The starting design is a 113-residue nanobody, modelled against the cell division protein SepF from a Candidatus Lokiarchaeota archaeon.

Target sequence: MKITAEEKQVNPPVYIRKLELQDQRDLKHISENLAKNRILFVQTRLFFEQHQHDLITLKNTMNKLKQICMRHGGSVGRIGDDILVLTPNDQIKLY

Starting nanobody: DVQLVESGGGLVQPGGSLRLSCAASESTIANSIMAWYRQGPGEQRELVAVIMSSGGAPYADSVKGRFTISRDNAKNMVYLLMSNLRPEDTAVYYCNRFFQDPWGQGTQVTVSS

Predicted structure:
């Protein structure tokens, strides 16, 4: 009996990237990185400082971020006070 | 496991006041961005107020001038002082770290004559 050995890339590397969120323009960069199956650690301190008097912008930006992540099948979590963890698909679970 | 417990709700007449409390027991919320949310009957949960770690406190337009969010870091508490209450303020109110889903039962506020 002969077993044919063929190379398969079953589990490509998964990259982790740190990004900054300052305003809604950064949402495109976040979406692009999720589309590349990257786990993102998003620093949000500047976003909150810049918009600390504008609840509408805070709410809308965060809702859009959640929607972007869900469209890729991922989840959003929080680490500490100002870091968000975004997963790029439904195979990487937050708990 | 972080537990946040809301309290202070009740039945109140239009024009009345209530103070809601949010107590954290297992971890500090002193440097956290904290928020109050509410969900009225048949409505989606909405963000009402946020208190920043720096002290800034934005509000939804529907409650500006009537609600005040505050914190007492020494007691690990966040508050929502609600004044001049209206029937449309009737909801279950939830406290949580901003951008996390509410976790507890919330506290019911009913504004009715």

Residues are numbered sequentially along each chain, without an antibody numbering scheme. The binder's Ile33 (CDR1), Leu47 (framework), Val50, Met52 and Pro58 (CDR2), and Phe98 and Phe99 (CDR3) cover a largely hydrophobic target surface that includes Phe48, Leu55, Leu58 and Met62. Around it, binder Ser32 and Ser54 hydrogen-bond to target Asp81 and Gln52 respectively, and binder Asp101 forms a salt bridge with target Lys66. All structures and binding changes here come from computer predictions of the interface, and none is measured.

## Round 1

After the I33M/P58A/D101N mutations, does predicted binding go down?

Result: Yes, sharply. The originals touch three parts of the target: binder Ile33 meets Phe48, Pro58 rests on Gln52, His53 and Leu55, and Asp101 pairs with Lys66. The mutant cannot be placed with confidence, so its contacts are unknown and no single mutation can be blamed. The starting design stays.

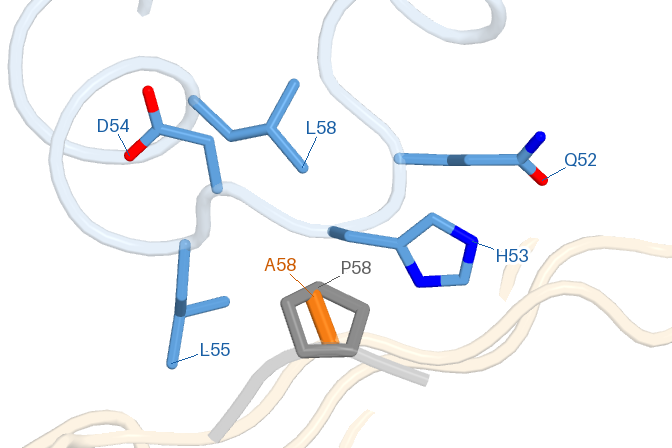
P58A near target Gln52, His53 and Leu55, with the old side chain gray, the new one orange and target residues blue. Dashes in these pictures mark polar contacts in a single prediction; the text counts only contacts that most of the models share.

## Round 2

Does modelled binding survive Q100E intact?

Result: Yes, it is about the same. In CDR3, binder Gln100 only grazes target Arg78, whereas Glu100 forms a salt bridge with it. The cost of drawing a charge out of water may cancel the attraction. The mutation is not kept.

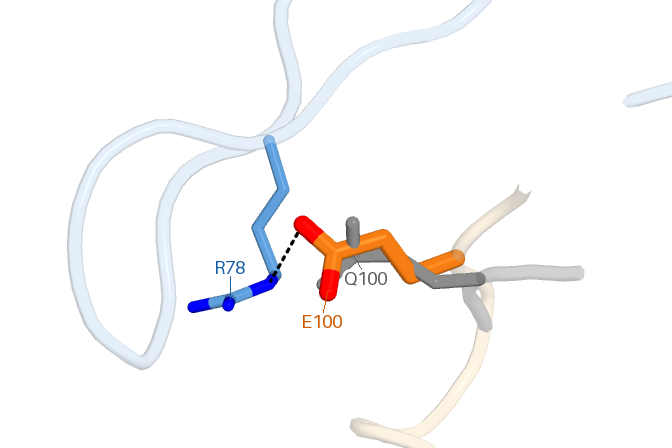
Q100E beside target Arg78.

## Round 3

How would predicted binding shift if the binder took on D101W?

Result: It would probably strengthen. Binder Asp101 gives up its salt bridge to target Lys66, which Trp101 hardly reaches, and binder Phe98 loses contact with target Leu58. These contacts do not explain the gain, though they suggest the salt bridge is dispensable. D101W is carried forward.

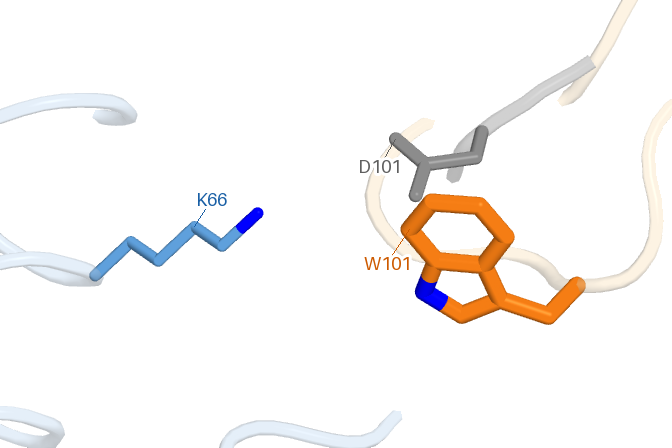
D101W near target Lys66, with the old binder laid onto the new pose.

## Round 4

Does N31G compromise computed binding relative to the best design so far?

Result: Yes, it does. In CDR1, both Asn31 and Gly31 only brush target Asp81. Farther away, binder Met52 comes off target Leu58, so the cost may be indirect. Asn31 stays.

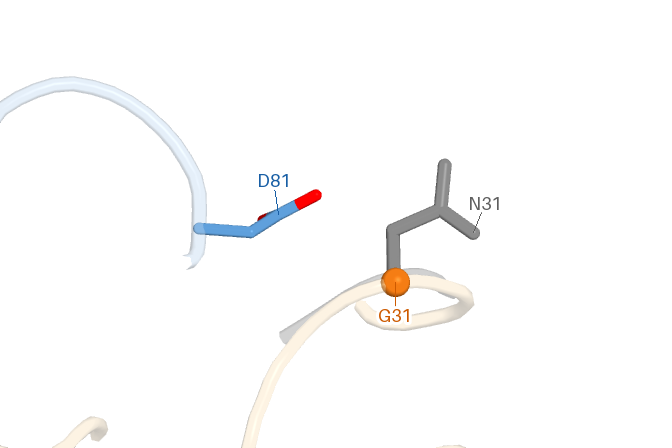
N31G beside target Asp81.

## Round 5

Which direction does predicted affinity move with I33V?

Result: Upward. Binder Val33 lies against target Phe48 as isoleucine does, and binder Val50 gains contact with target Leu58. Valine is one carbon smaller but still branched and hydrophobic, which may let the surfaces settle closer. I33V joins D101W in the best design so far.

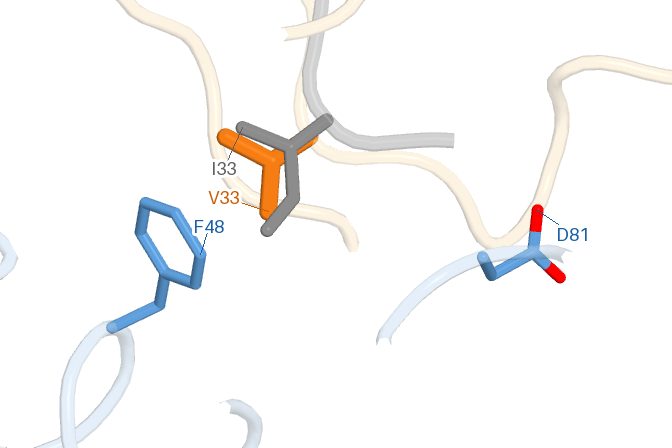
I33V with target Phe48 and Asp81.

## Round 6

With G56A/P58A/W101G in place, does expected binding fall?

Result: Yes, it falls. In CDR2, Ala56 presses on target Gln52, which glycine only skims, while Ala58 keeps target His53 and Leu55 but loses Gln52. Gly101 gives up tryptophan's faint target contact. Binder Asn31 gains target Asp81 and Phe98 regains target Leu58, but Val50 and Met52 both leave that leucine, possibly loosening the hydrophobic center. The set is dropped.

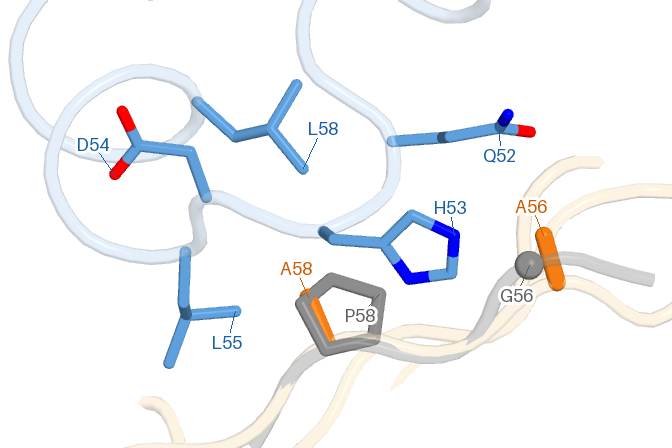
P58A and G56A near target Gln52, His53 and Leu55.

## Round 7

Does predicted binding come through N31R/P58T/F99W intact?

Result: No, it weakens. Binder Arg31 makes a salt bridge with target Asp81, and Thr58 adds hydrogen bonds to the backbone of target His53 and Leu55. However, where binder Phe99 touches target Met62, Lys66, Val76 and Leu84, Trp99 keeps only Met62 and Leu84. The larger ring may fit poorly, though its effect is not isolated. None is kept.

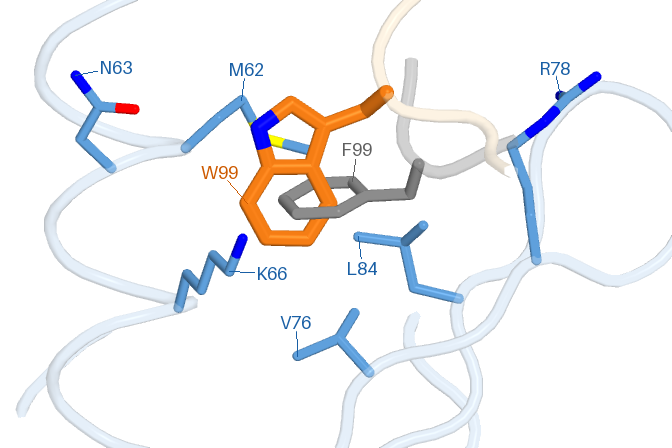
F99W among target Met62, Lys66, Val76 and Leu84.

## Round 8

How would modelled binding respond to N31G/F99P/Q100V?

Result: It would probably not shift. Binder position 31 still only skims target Asp81. Pro99 keeps just Met62 and Leu84 of phenylalanine's target partners, and Val100 loses the hydrogen bond Gln100 now makes to target Arg78. In possible compensation, binder Arg97 pairs with target Asp81 and Phe98 regains target Leu58. The best design so far is unchanged.

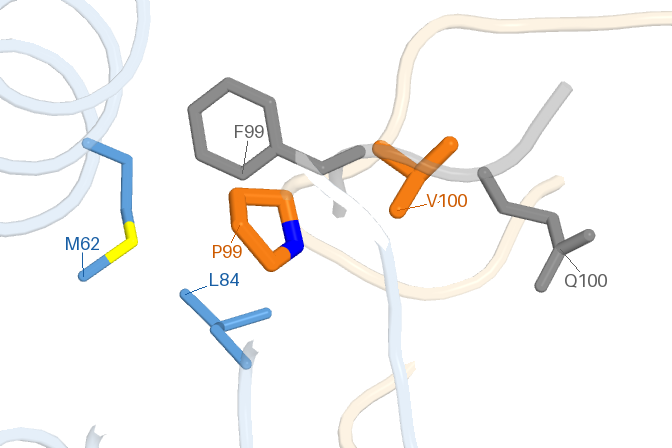
F99P and Q100V with target Met62 and Leu84, the old binder laid onto the new pose.

## Round 9

Does S53P/G56A/F99P compromise predicted binding?

Result: No, it is an improvement. Binder position 53 has no lasting target contact as serine or proline, while Ala56 settles against target Gln52. Pro99 covers less than phenylalanine, keeping target Met62, but gains a backbone hydrogen bond to target Lys66. Binder Asn31 and Phe98 also pick up target Asp81 and Leu58 respectively. The prolines may steady CDR2 and CDR3, though the credit belongs to the set. All three are carried forward.

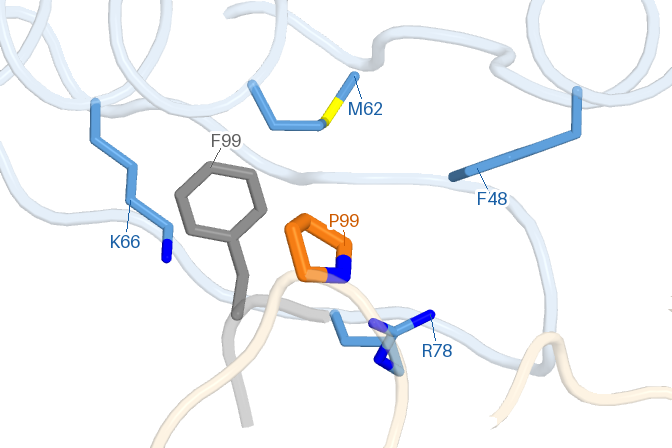
F99P near target Met62 and Lys66, with the old binder laid onto the new pose.

## Round 10

Which way does computed affinity move with P58A/Q100V/W101G?

Result: Upward. Binder Ala58 keeps target His53 and Leu55 while releasing Gln52, and neighboring Ala57 gains a backbone hydrogen bond to His53. Val100 bonds to target Arg78 through backbone, replacing glutamine's hydrogen bond, and Gly101 gives up a slight touch on target Lys66. Binder Met52 loses target Leu58, and Ser54 loses its bond to target Gln52.

P58A and W101G are also part of the setback in round 6, so their value appears to depend on the surrounding loops. All three mutations enter the best design so far.

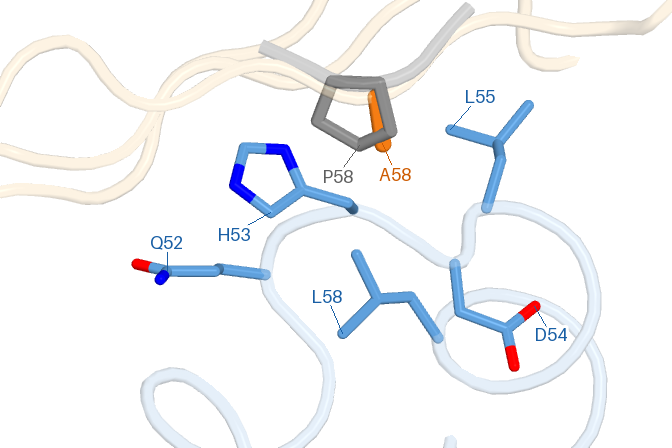
P58A beside target Gln52, His53 and Leu55.

## Round 11

After A58V/Y59F/F98T, does predicted binding go down?

Result: Yes, a long way. Binder Val58 adds contacts with target Gln52 and Asp54, and position 59 only brushes target Leu55 either way. Thr98 keeps target Met62 but loses Phe48 and Leu58, plausibly because a short polar side chain cannot fill the ring's hydrophobic space. The backbone hydrogen bonds at binder Ala57 and Val100 also disappear. The set is discarded.

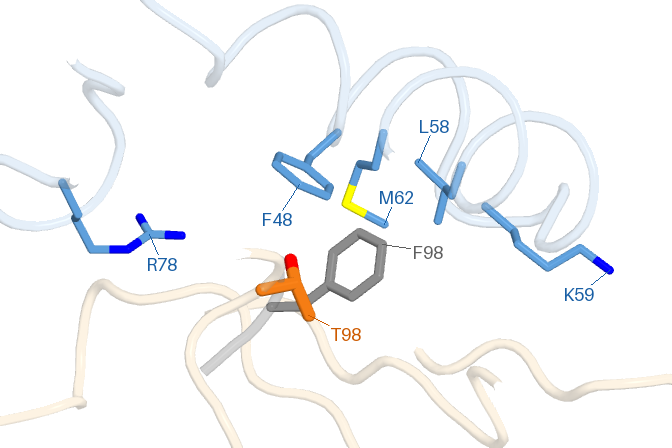
F98T among target Phe48, Leu58, Met62 and Arg78.

## Round 12

Does expected binding survive S54N intact?

Result: Yes, intact. At this stage binder Ser54 only grazes target Gln52, and Asn54 does the same. This edge of CDR2 seems indifferent to the choice between two small polar residues. Ser54 stays.

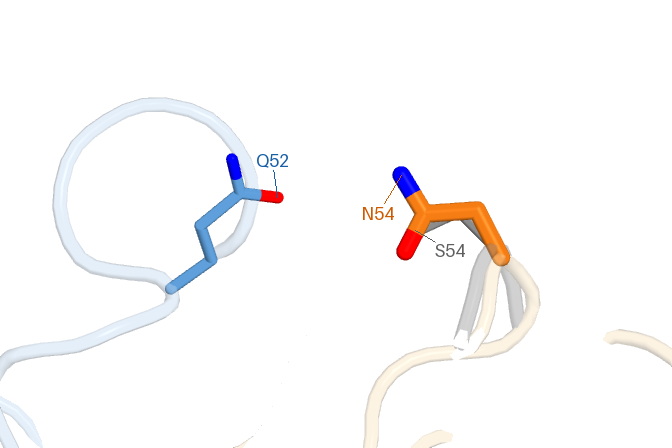
S54N near target Gln52.

## Round 13

How would predicted binding shift if the binder took on M52N?

Result: It would likely weaken. Binder Met52 lies against target Phe48 and Gln52, whereas Asn52 hydrogen-bonds to Gln52 and the backbone of Phe48. With only one residue changed, this suggests that nonpolar packing beside the aromatic ring is worth more than the new polar bonds. Met52 stays.

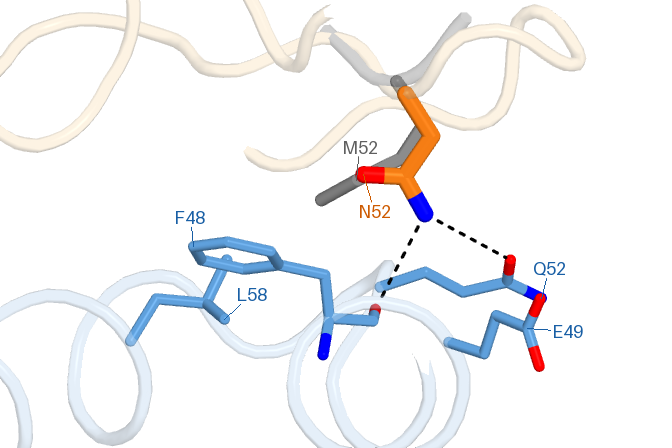
M52N with target Phe48 and Gln52.

## Round 14

Does S54T/R97W/F98L compromise modelled binding relative to the best design so far?

Result: Yes, it does. Binder Thr54 stays at the fringe of target Gln52. Trp97 rests on target Arg78 without the like-charge pairing of Arg97. Leu98 keeps target Phe48 and Met62 but loses Leu58 and the backbone bond to Arg78. As in round 11, a smaller residue at 98 may leave a gap, though the other mutations could contribute. None is kept.

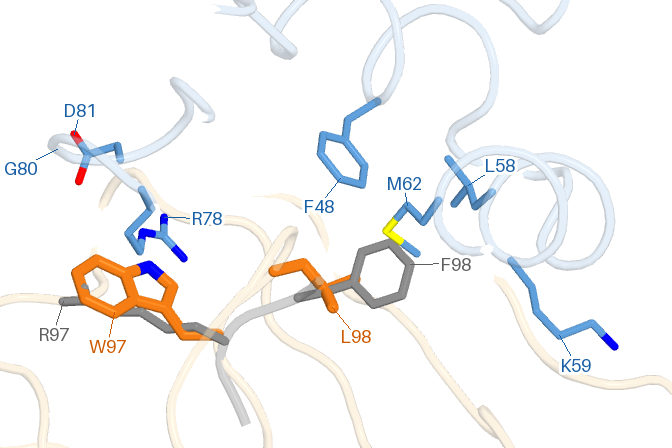
F98L and R97W near target Phe48, Leu58, Met62 and Arg78.

## Round 15

Which direction does predicted affinity take with N31K/R97E/P99Y?

Result: Steeply downward. Binder Lys31 touches target Asp81 without forming a salt bridge, while Glu97 does form one with target Arg78. Tyr99 adds contacts with target Phe48 and Arg78 but loses proline's backbone bond to Lys66. Binder Ser32 and Phe98 lose their hydrogen bonds, and Val50 leaves target Leu58, so the new contacts may come at the expense of the wider fit. The set is dropped.

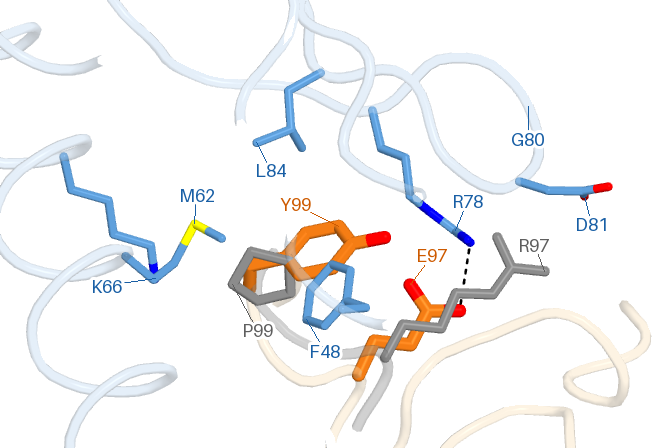
P99Y and R97E among target Phe48, Met62, Lys66 and Arg78.

## Round 16

Following T28S/N31G/S54N, does computed binding decline?

Result: No, it stays level. Binder position 28 in CDR1 has no stable target contact before or after, Gly31 loosens asparagine's contact with target Asp81, and Asn54 only skims target Gln52. The penalty for N31G in round 4 thus seems to depend on context. The mutations are not adopted.

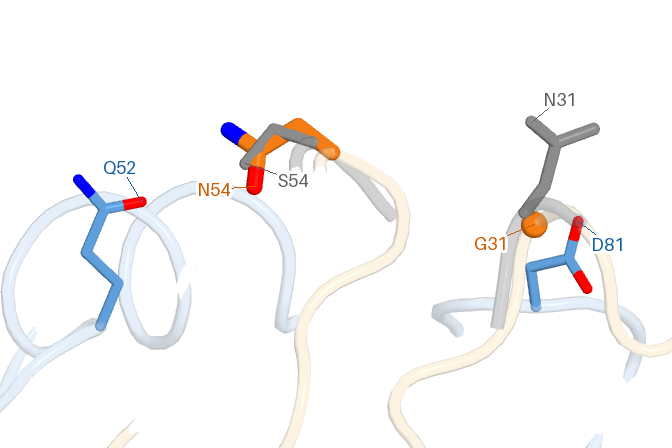
N31G and S54N with target Asp81 and Gln52.

## Round 17

Does predicted binding survive V33M intact?

Result: No, it weakens. Binder Met33 still meets target Phe48, but Met52 loses that ring, Val50 loses target Leu58, and Val100 loses its backbone bond to target Arg78. New contacts from binder Arg97 to target Gly80 and Asp81, and from Pro99 to Phe48, do not make up for it. The longer side chain probably crowds its neighbors, consistent with round 5. Val33 stays.

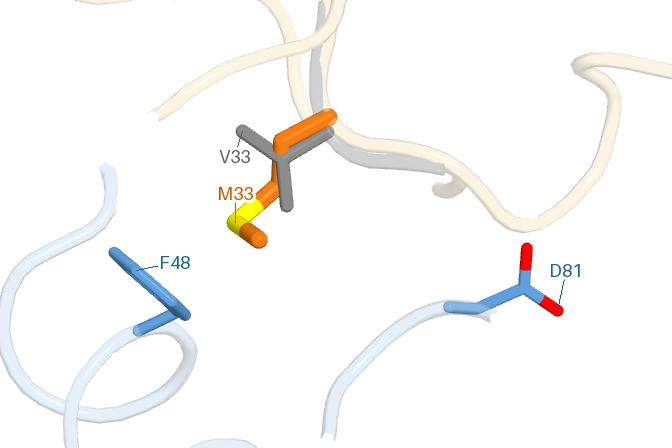
V33M beside target Phe48 and Asp81.

## Round 18

How would expected binding change with N31G/A56S/V100L?

Result: It would probably hold steady. Binder Gly31 eases off target Asp81, and Ser56 adds a hydrogen bond to target Gln52. Leu100 keeps the backbone bond to target Arg78 and reaches Val76, Gly77 and Leu84, while binder Pro99 loses Leu84. The gains and losses appear to cancel, and the best design so far stands.

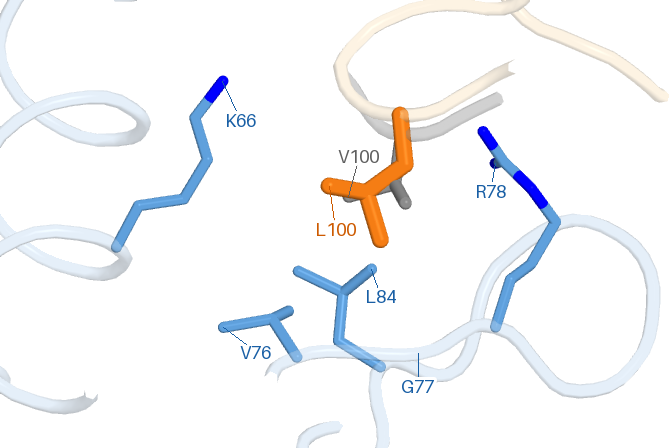
V100L near target Val76, Gly77, Arg78 and Leu84.

## Round 19

Does V33I/R97Q/P99D compromise predicted binding?

Result: Yes, severely. Binder Ile33 still touches target Phe48, but Val50 loses target Leu58, reversing the gain of round 5. Gln97 hydrogen-bonds to target Arg78. Asp99 forms salt bridges with target Lys59 and Lys66 but abandons Met62 and Leu84, and binder Ala56 and Ala57 lose their holds on target Gln52 and His53. Charge pairs seem a poor substitute for the lost packing, though the three effects cannot be separated. The set is discarded.

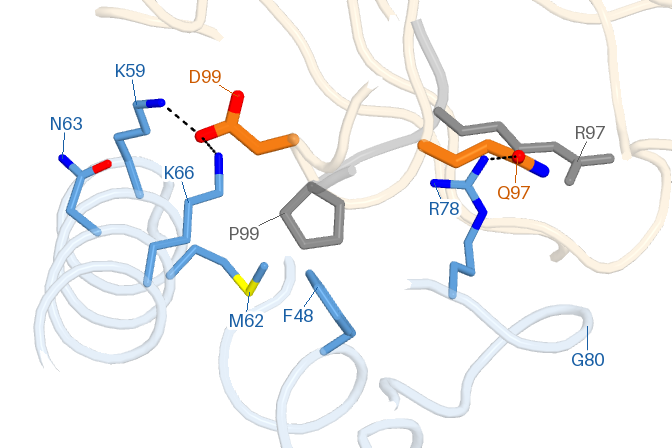
P99D and R97Q among target Lys59, Met62, Lys66 and Arg78.

## The final design

The best design overall comes from round 10 and differs from the start by I33V/S53P/G56A/P58A/F99P/Q100V/D101G. It is predicted to bind far better than the starting nanobody, with a confidently modelled interface.

Final nanobody: DVQLVESGGGLVQPGGSLRLSCAASESTIANSVMAWYRQGPGEQRELVAVIMPSGAAAYADSVKGRFTISRDNAKNMVYLLMSNLRPEDTAVYYCNRFPVGPWGQGTQVTVSS

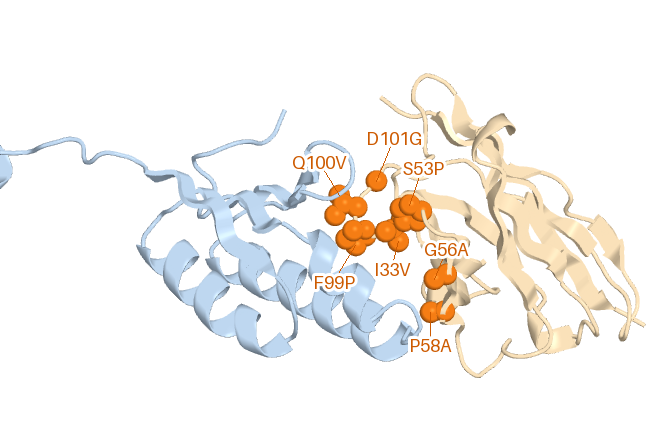
The whole final complex, with the target pale blue, the binder pale orange and side chains that differ from the start as orange spheres.

## What this target wants

The predictions favor close hydrophobic coverage of the target's helical residues Phe48, Leu55, Leu58 and Met62. Binder Val33, Leu47, Val50, Met52 and Phe98 provide most of it. The clearest single-mutation evidence supports compact valine over isoleucine or methionine at 33, and methionine over polar asparagine at 52. Phenylalanine appears to suit 98, although its replacements come only in combinations.

Around that center, the predictions favor a combination of small or rigid binder residues: proline at 53 and 99, alanine at 56 and 58, valine at 100 and glycine at 101. With these, the loops make backbone hydrogen bonds to target His53, Lys66 and Arg78, while binder Ser32 bonds to target Asp81. Binder positions 28 and 54 appear to tolerate conservative polar swaps.

The changes to avoid are extra bulk at 33, a smaller side chain at 98, and trading nonpolar packing for polar contacts. No mutation that introduces a charged residue belongs to a design with better predicted binding, even when it forms a salt bridge.